Scientist: The target is an Hpt domain-containing protein from Arthrobacter: MIDYAIESLPLYSPGTLKDLERELENPEACNAFVQISIGMWDQRFYRLSRAAEDRDERLLMDVILSIESSSRMLGLLQLAALAGVLKTRLKHQDLDGVVGLLPSLEQCGTRSMRELQAAYPA

The starting antibody Fv is: VH: EVQLVQSGAEVKKPGASVKVSCKASGYTFTKNFMHWVRQAPGQGLEWIGYIAPLLGYTTYRRKFQGRVTMTADTSTSTVYMELSSLRSEDTAVYYCARGMGGLGLLGVFDYWGQGTLVTVSS VL: DVQVTQSPSSLSASVGDRVTITCRSSQSLLYSGGINYLSWYLHKPGKAPQLLIYEASTRASGVPDRFSGSGSGTDFTLTISSLQPEDFATYYCQQFRYGTVTFGQGTKVEIK

A model of the two together, with the target as the first chain:
């Protein structure tokens, strides 16, 4: 069900965070944001899966948008693109399509956070 | 050396509120999560919730939703937990506990405060 | 909430004994990538709890080799290979896979 173009995207692209680090006066703030984002992934995915189970479309959209936006900031290109697919399906009222992609999103997110953690050790 | 130092014991009447503090030192406060756990006399450990101090993001166990508020002051590296509408069954030792950094480690508590006894009695 | 249940609730043992405590979860704690979201803590009256094991089998920093954790999915074991005087305490298993933290009811290890 995943678009093959999405699977060809990198899990992590360092350019975005390196640009952010250069622009910030406090690189420790960037590192803190990265570490919190890695640590929160399990909770974010749990919120998403609960919203889907409850068929709470407003909460589901809120969490999808949060994942997409934070993934872009972190340079997690594949995760951001996959969250974009979920967003589009939910806008077209395809809730079953969103639910069907949750396992793929979980796997993508976990792999993405591992790559990010390797670039930013705790 | 990581340390979590909590405020002193409190005695409260039913219906009152209590606010317990937890001052962190020895690490970058904003890179980790802070949890609260309590133990009533003769009982096991009971999780209350957590805060991500960097973001102000909180998650509370459903049982406590509506009665607990967690806040963080990054300028003093201090987390607060306020529990309102106290009942006698809220008598417990309340602990703050740091969530370990890293993917999947948010709920792993590597450092704990010394505990704060809260007694609720008529 | 996911329930985690410990067995036994208490046990009596002598210094030098091998002690085994089990923890069973109502739902799998195994995450994609092979990680189990299960921790073990030691707690003595008047002191803060102390982390022993996380991810089912990884010893926390400073924890002696006599403590080991094993298991996967729903069934987990904490083993103390040779009980020492400082090991008489209550032990808790703990999960964080499904959005909340749940502790087992505790296992009290007492001097025989």
């Amino acid at each position: 069900m995943i678009d093959y173009a999405i699977e060809s995207l990198p899990l992590y692209s360092p350019g975005t965070l390196k640009d952010l680090e250069r622009e910030l006066e406090n690189p420790e703030a960037c590192n803190a944001f990265v570490q919190i984002s890695i640590g929160m992934w399990d909770q974010r995915f749990y919120r998403l899966s609960r919203a889907a189970e409850d068929r709470d479309e407003r909460l589901l959209m809120d969490v999808i948008l949060s994942i997409e936006s934070s993934s872009r900031m972190l340079g997690l290109l594949q995760l951001a693109a996959l969250a974009g697919v979920l967003k589009t399906r939910l806008k077209h009222q395809d809730l079953d399509g969103v639910v069907g992609l949750l396992p793929s999103l979980e796997q993508c997110g976990t792999r993405s956070m591992r790559e990010l953690q390797a670039a930013y050790p705790a | 050396e990581v340390q979590l130092v909590q405020s002193g014991a409190e005695v409260k009447k039913p219906g009152a509120s209590v606010k317990v503090s937890c001052k962190a030192s020895g690490y970058t406060f904003t890179k980790n999560f802070m949890h609260w756990v309590r133990q009533a006399p003769g009982q096991g450990l009971e999780w209350i919730g957590y805060i991500a101090p960097l973001l102000g993001y909180t998650t509370y166990r459903r049982k406590f939703q509506g009665r607990v508020t967690m806040t963080a002051d990054t300028s003093t590296s201090t987390v607060y937990m306020e529990l309102s509408s106290l009942r006698s069954e809220d008598t417990a030792v309340y602990y703050c506990a740091r969530g370990m950094g890293g993917l999947g480690l948010l709920g792993v508590f590597d450092y704990w405060g010394q505990g704060t006894l809260v007694t609720v009695s008529s | 909430d996911v329930q985690v249940t410990q067995s036994p609730s208490s046990l009596s043992a002598s210094v030098g004994d091998r002690v085994t405590i089990t923890c069973r979860s109502s739902q799998s704690l195994l995450y994609s990538g092979g990680i189990n979201y299960l921790s073990w803590y030691l707690h003595k009256p008047g002191k803060a709890p102390q982390l022993l094991i996380y991810e089912a089998s990884t010893r926390a920093s400073g924890v002696p080799d006599r403590f080991s954790g094993s298991g996967s999915g729903t069934d987990f074991t904490l083993t103390i290979s040779s009980l020492q005087p400082e090991d008489f305490a209550t032990y808790y298993c703990q999960q964080f896979r499904y959005g909340t933290v749940t502790f087992g009811q505790g296992t009290k290890v007492e001097i025989k």

Colleague: All structures and binding changes here are computed predictions, not measurements.

Scientist: Numbering each chain sequentially, with H: for heavy, L: for light and no prefix for the target, what does H:L106->K in CDR-H3 do?

Colleague: Predicted binding is sharply reduced. The leucine only grazes G39 and Q43, and with lysine the antibody cannot be placed reliably. A charge may be hard to accommodate here, but the contacts do not show why. The starting design remains the template.

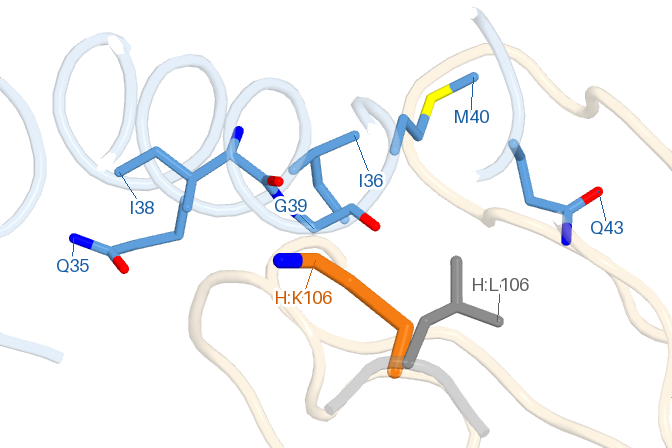
H:L106->K is laid onto the earlier pose near G39, M40 and Q43, with the old side chain gray, the new one orange and target residues blue. Dashes in these pictures mark polar contacts in a single prediction; only those that persist from model to model count as bonds in the text.

Scientist: What about H:Y57->E in CDR-H2?

Colleague: That is expected to help. Tyrosine rests against M40, whereas glutamate forms salt bridges with R44 and R47, so complementing this positive patch probably explains the gain. H:T59 also gains a hydrogen bond to R47, while L:F96 loses its packing against Q43. This variant becomes the template.

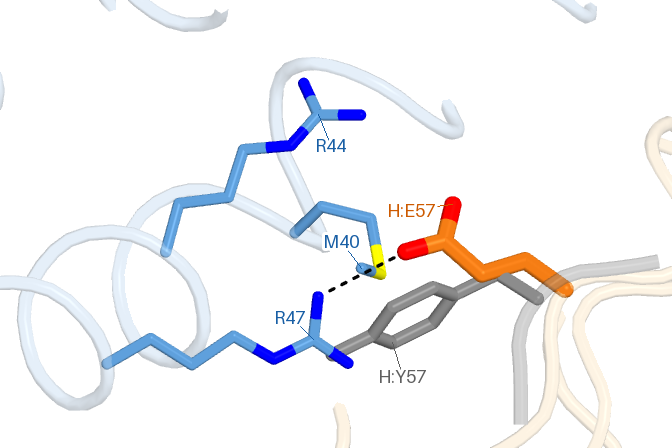
H:Y57->E is shown with M40, R44 and R47.

Scientist: And H:A52->V, in the same loop?

Colleague: Predicted binding is improved. Alanine touches I36, and valine reaches M40 as well, plausibly filling out a hydrophobic patch with its extra methyl groups. The gain comes despite losing the H:T59 bond to R47 and the H:L103 contact with I38. The template now carries H:E57 and H:V52.

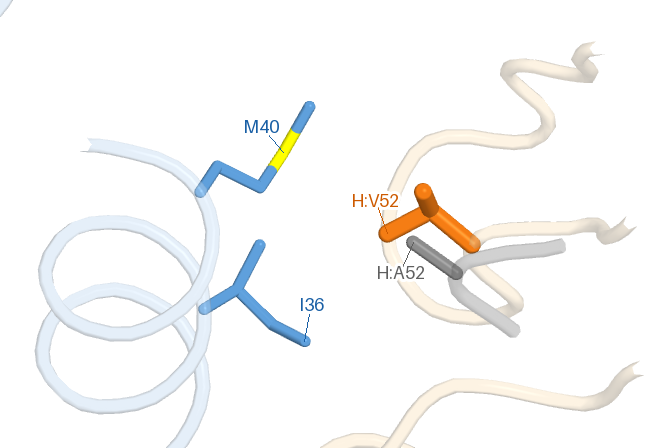
H:A52->V appears beside I36 and M40.

Scientist: How does H:L106->K fare on this template?

Colleague: It is expected to be a weaker binder. Leucine now lies against M40, and lysine trades that contact for a salt bridge with D42. H:T28 gains a hydrogen bond to E28, but H:K31 loses its hold on N31, and H:L103 leaves W41. The new charge pair apparently does not repay the lost packing, so leucine stays.

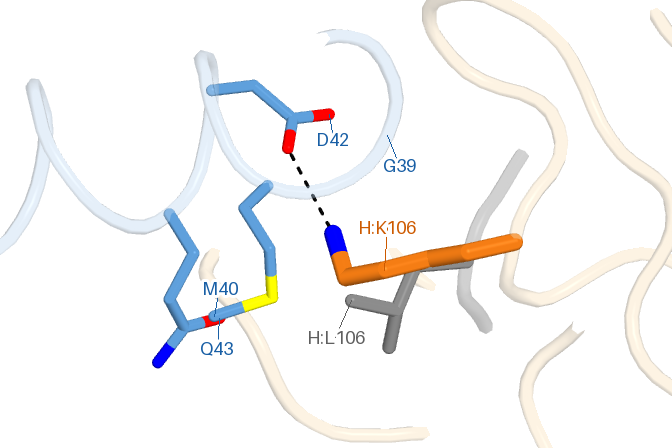
H:L106->K is shown with G39, M40, D42 and Q43.

Scientist: What happens with H:L55->I in CDR-H2?

Colleague: Predicted binding falls steeply. Leucine sits against I36, while the isoleucine variant has no dependable binding geometry. The two side chains are the same size, but isoleucine branches closer to the backbone, which this loop may tolerate poorly. The template is kept.

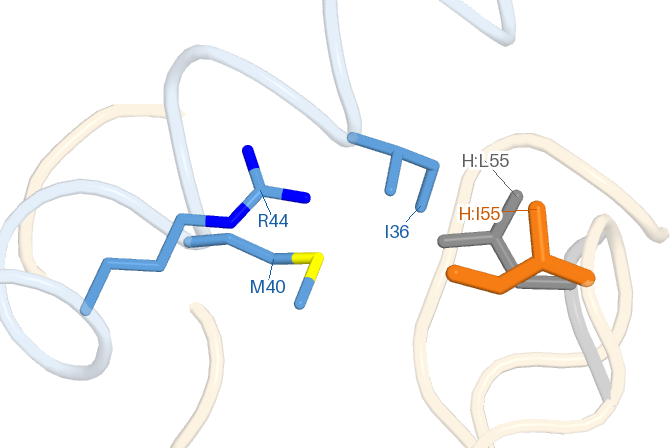
H:L55->I is drawn near I36, M40 and R44.

Scientist: And L:G99->Y in CDR-L3?

Colleague: It is expected to hurt. Glycine skims Q43 and Y46, tyrosine presses against both, and H:Y50 gains a hydrogen bond to Q43. These added contacts do not explain the loss. Perhaps the loop needs the backbone freedom of glycine, which is retained.

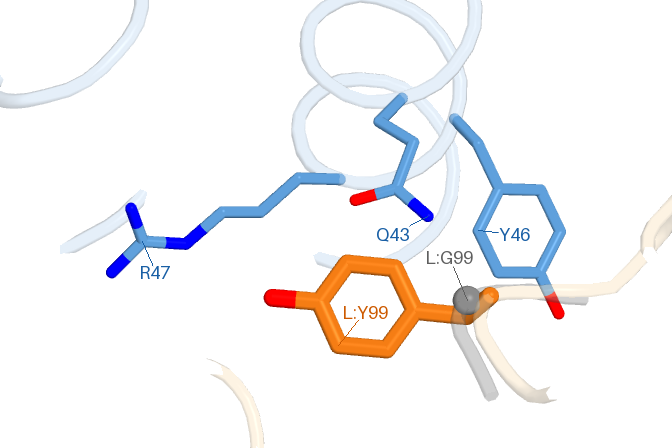
L:G99->Y appears with Q43, Y46 and R47.

Scientist: What does H:L103->Q do in CDR-H3?

Colleague: Predicted binding is essentially unchanged. Leucine contacts W41 and M113. Glutamine keeps M113, exchanges W41 for I38, and hydrogen-bonds to the backbone of T110 and R114. Those bonds may just offset the cost of taking a polar amide out of water. The template keeps leucine.

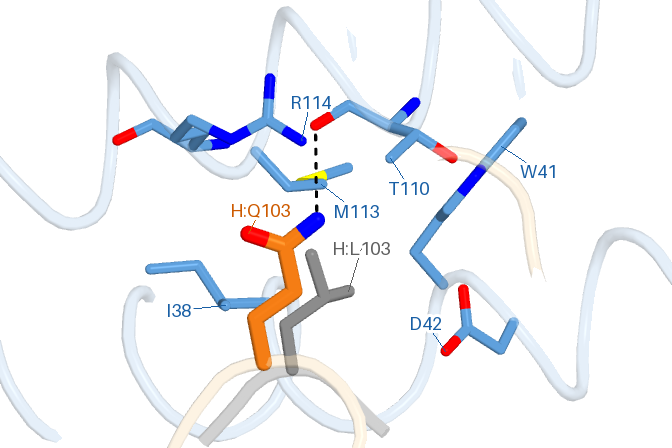
H:L103->Q is shown among I38, W41, T110, M113 and R114.

Scientist: Suppose H:K31->N in CDR-H1 comes together with H:L103->I?

Colleague: Predicted binding is reduced. H:K31 hydrogen-bonds to the target's N31 and lies along N31, A32 and Q35, which the shorter asparagine hardly reaches. H:I103 keeps M113 and picks up R114, but gives up W41. Either mutation could be responsible, and neither is carried forward.

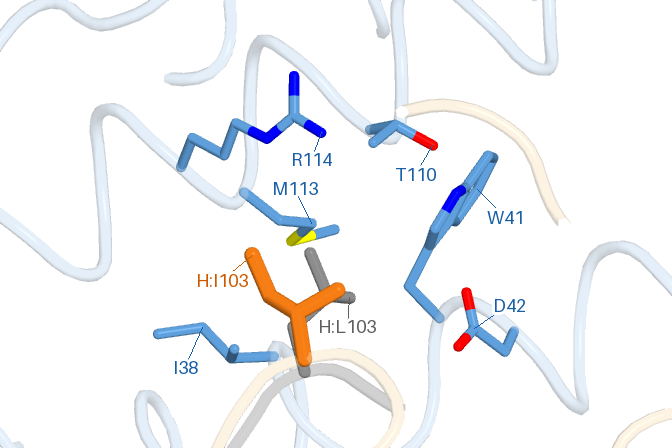
H:L103->I is drawn with W41, M113 and R114.

Scientist: What about H:L106->K paired with L:F96->N in CDR-L3?

Colleague: The pair leaves predicted binding about level. Lysine again swaps M40 for a salt bridge with D42, and now also leans on Q43. L:F96 only brushes Q43, and its replacement makes no lasting target contact. H:Y50 gains a hydrogen bond to Q43, while H:K31 loses N31 and H:V52 loses M40. Since lysine alone is expected to hurt this template, the smaller L:N96 seems to compensate, perhaps by making room around Q43. The template stays as it is.

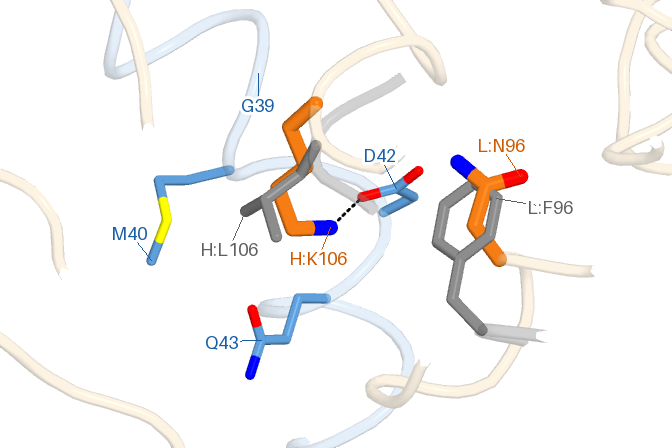
The variant with H:L106->K and L:F96->N is shown near G39, M40, D42 and Q43.

Scientist: And H:T30->N in CDR-H1?

Colleague: No real change in binding is predicted. Both threonine and asparagine make only glancing contact with A32 and I36, so exchanging these small polar residues probably matters little. Threonine stays.

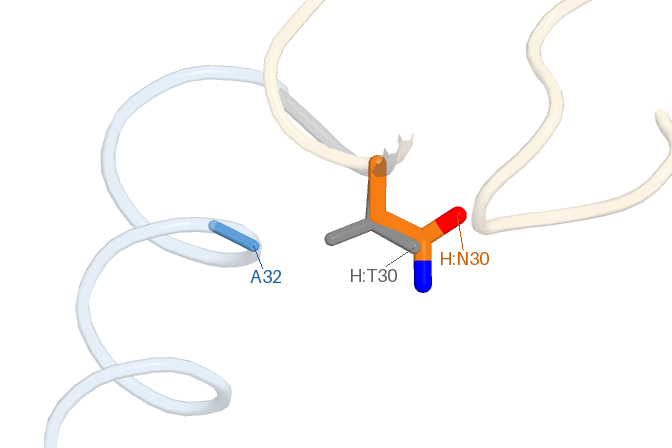
H:T30->N appears beside A32.

Scientist: How does H:G102->L in CDR-H3 fare?

Colleague: It is expected to be a much weaker binder. Glycine lightly touches I38, G39 and Q117, and with leucine no convincing complex emerges. There may be no room for a side chain so near the target's helices, or the loop may need glycine to bend. The mutation is dropped.

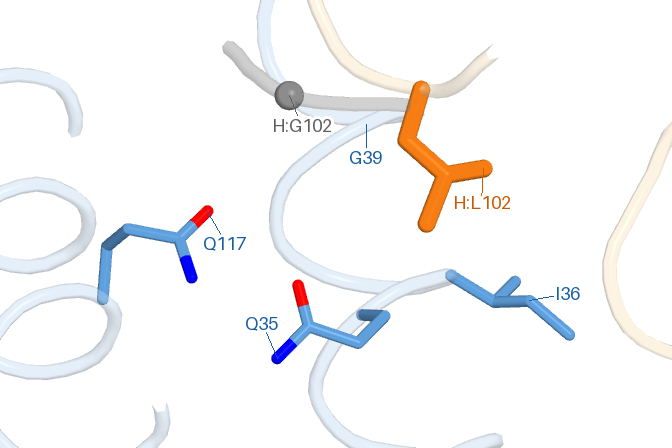
H:G102->L is drawn with Q35, I36, G39 and Q117.

Scientist: What does H:L55->D do?

Colleague: Predicted binding holds roughly steady. Aspartate gives up leucine's contact with I36 without finding a stable partner, and H:V52 loses M40. This suggests that hydrophobic contact from this position is dispensable, although the template keeps leucine.

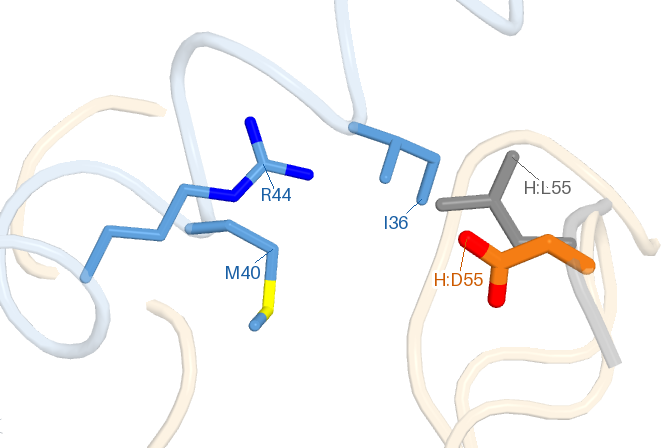
H:L55->D is shown near I36, M40 and R44.

Scientist: And H:L55->Y?

Colleague: That is expected to hurt. Tyrosine meets I36 as leucine does, while H:K31 loses its packing against N31. With aspartate tolerated and isoleucine strongly disfavored, shape seems to matter more here than hydrophobicity, and the ring may be too bulky. Leucine stays.

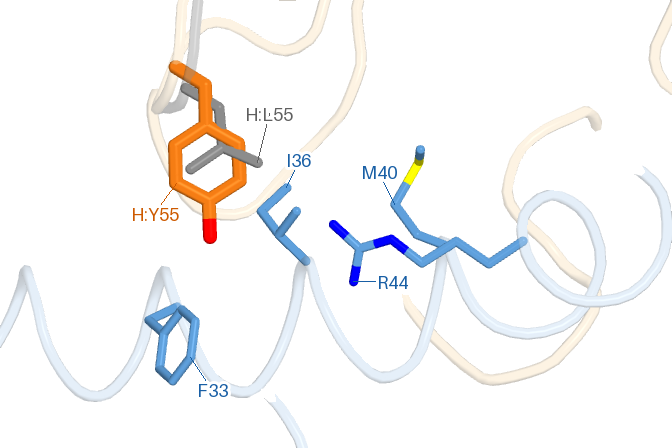
H:L55->Y appears with F33, I36, M40 and R44.

Scientist: What happens with H:G104->K in CDR-H3?

Colleague: Predicted binding is greatly reduced. Glycine just reaches D42, but despite that nearby negative charge, the lysine variant cannot be positioned with confidence. As at H:G102, tight space or loop shape may call for glycine, which the template retains.

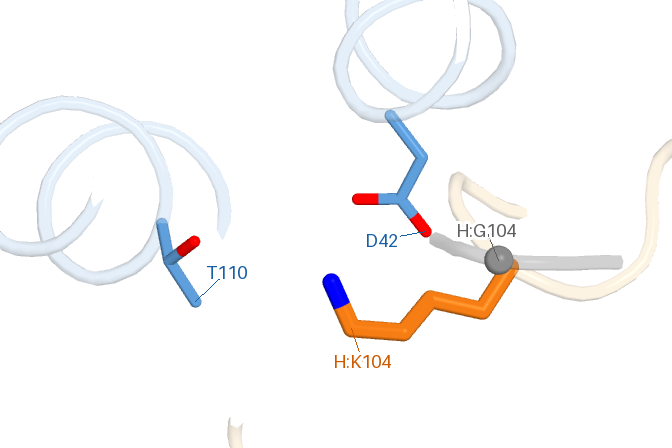
H:G104->K is laid onto the earlier pose beside D42 and T110.

Scientist: What about H:L103->F together with L:S32->M in CDR-L1?

Colleague: This variant is expected to be a stronger binder. Phenylalanine keeps leucine's contacts with W41 and M113, adds I38 and T110, and makes a backbone hydrogen bond to Q117. Where serine scarcely meets E106, methionine lies across E106, Q107 and T110, with a backbone hydrogen bond to R114. H:K31 loses its packing against N31. The larger nonpolar side chains plausibly cover this helical surface more fully, but neither can be credited alone. Both enter the template.

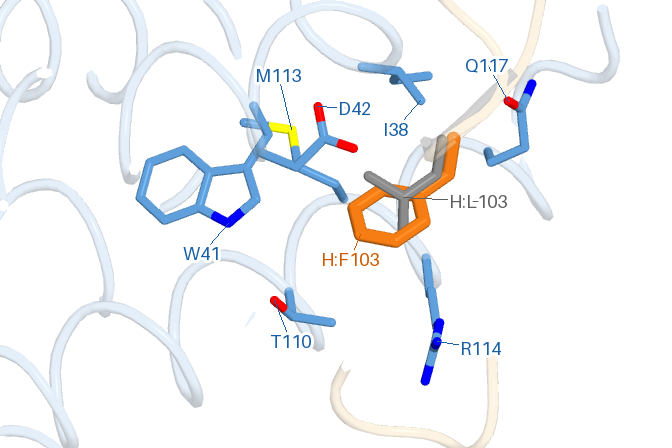
H:L103->F is shown among I38, W41, T110, M113 and Q117.

Scientist: Which design is best overall?

Colleague: The one combining H:Y57->E, H:A52->V, H:L103->F and L:S32->M. Its interface is modelled with confidence, and its predicted binding is greatly improved over the start. Its sequence is: VH: EVQLVQSGAEVKKPGASVKVSCKASGYTFTKNFMHWVRQAPGQGLEWIGYIVPLLGETTYRRKFQGRVTMTADTSTSTVYMELSSLRSEDTAVYYCARGMGGFGLLGVFDYWGQGTLVTVSS VL: DVQVTQSPSSLSASVGDRVTITCRSSQSLLYMGGINYLSWYLHKPGKAPQLLIYEASTRASGVPDRFSGSGSGTDFTLTISSLQPEDFATYYCQQFRYGTVTFGQGTKVEIK

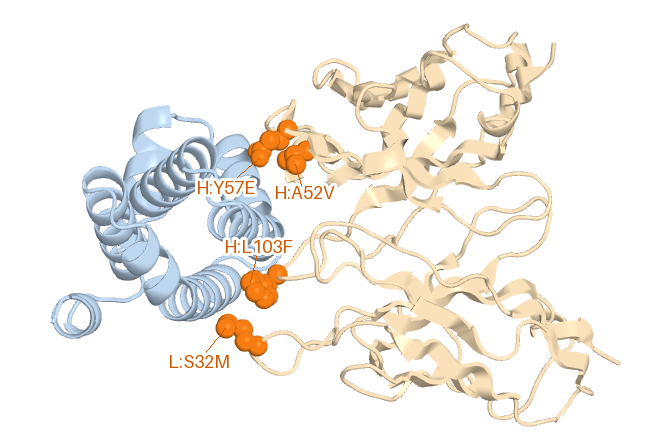
The whole final complex shows the target in pale blue and the binder in pale orange, with side chains that differ from the start as orange spheres.

Scientist: So what does this target want from a binder?

Colleague: The predictions favor hydrophobic cover over I36 and M40, supplied by H:F33, H:V52, H:L54 and H:L106, beside an acidic H:E57 facing R44 and R47. They also favor aromatic H:F103 against I38, W41 and M113 in combination with the long, nonpolar L:M32 along E106 to T110. Hydrogen bonds complete the modelled interface: H:T28 to E28, H:K31 to N31, L:Y31 to E106, L:Y37 to D42, and a backbone bond from L:Y98 to Y46.

They disfavor large side chains in place of H:G102, H:G104 or L:G99, isoleucine or tyrosine at H:L55, and lysine at H:L106 on its own. An added contact or salt bridge is not enough to improve predicted binding, and has to be weighed against the packing and loop shape it may disturb.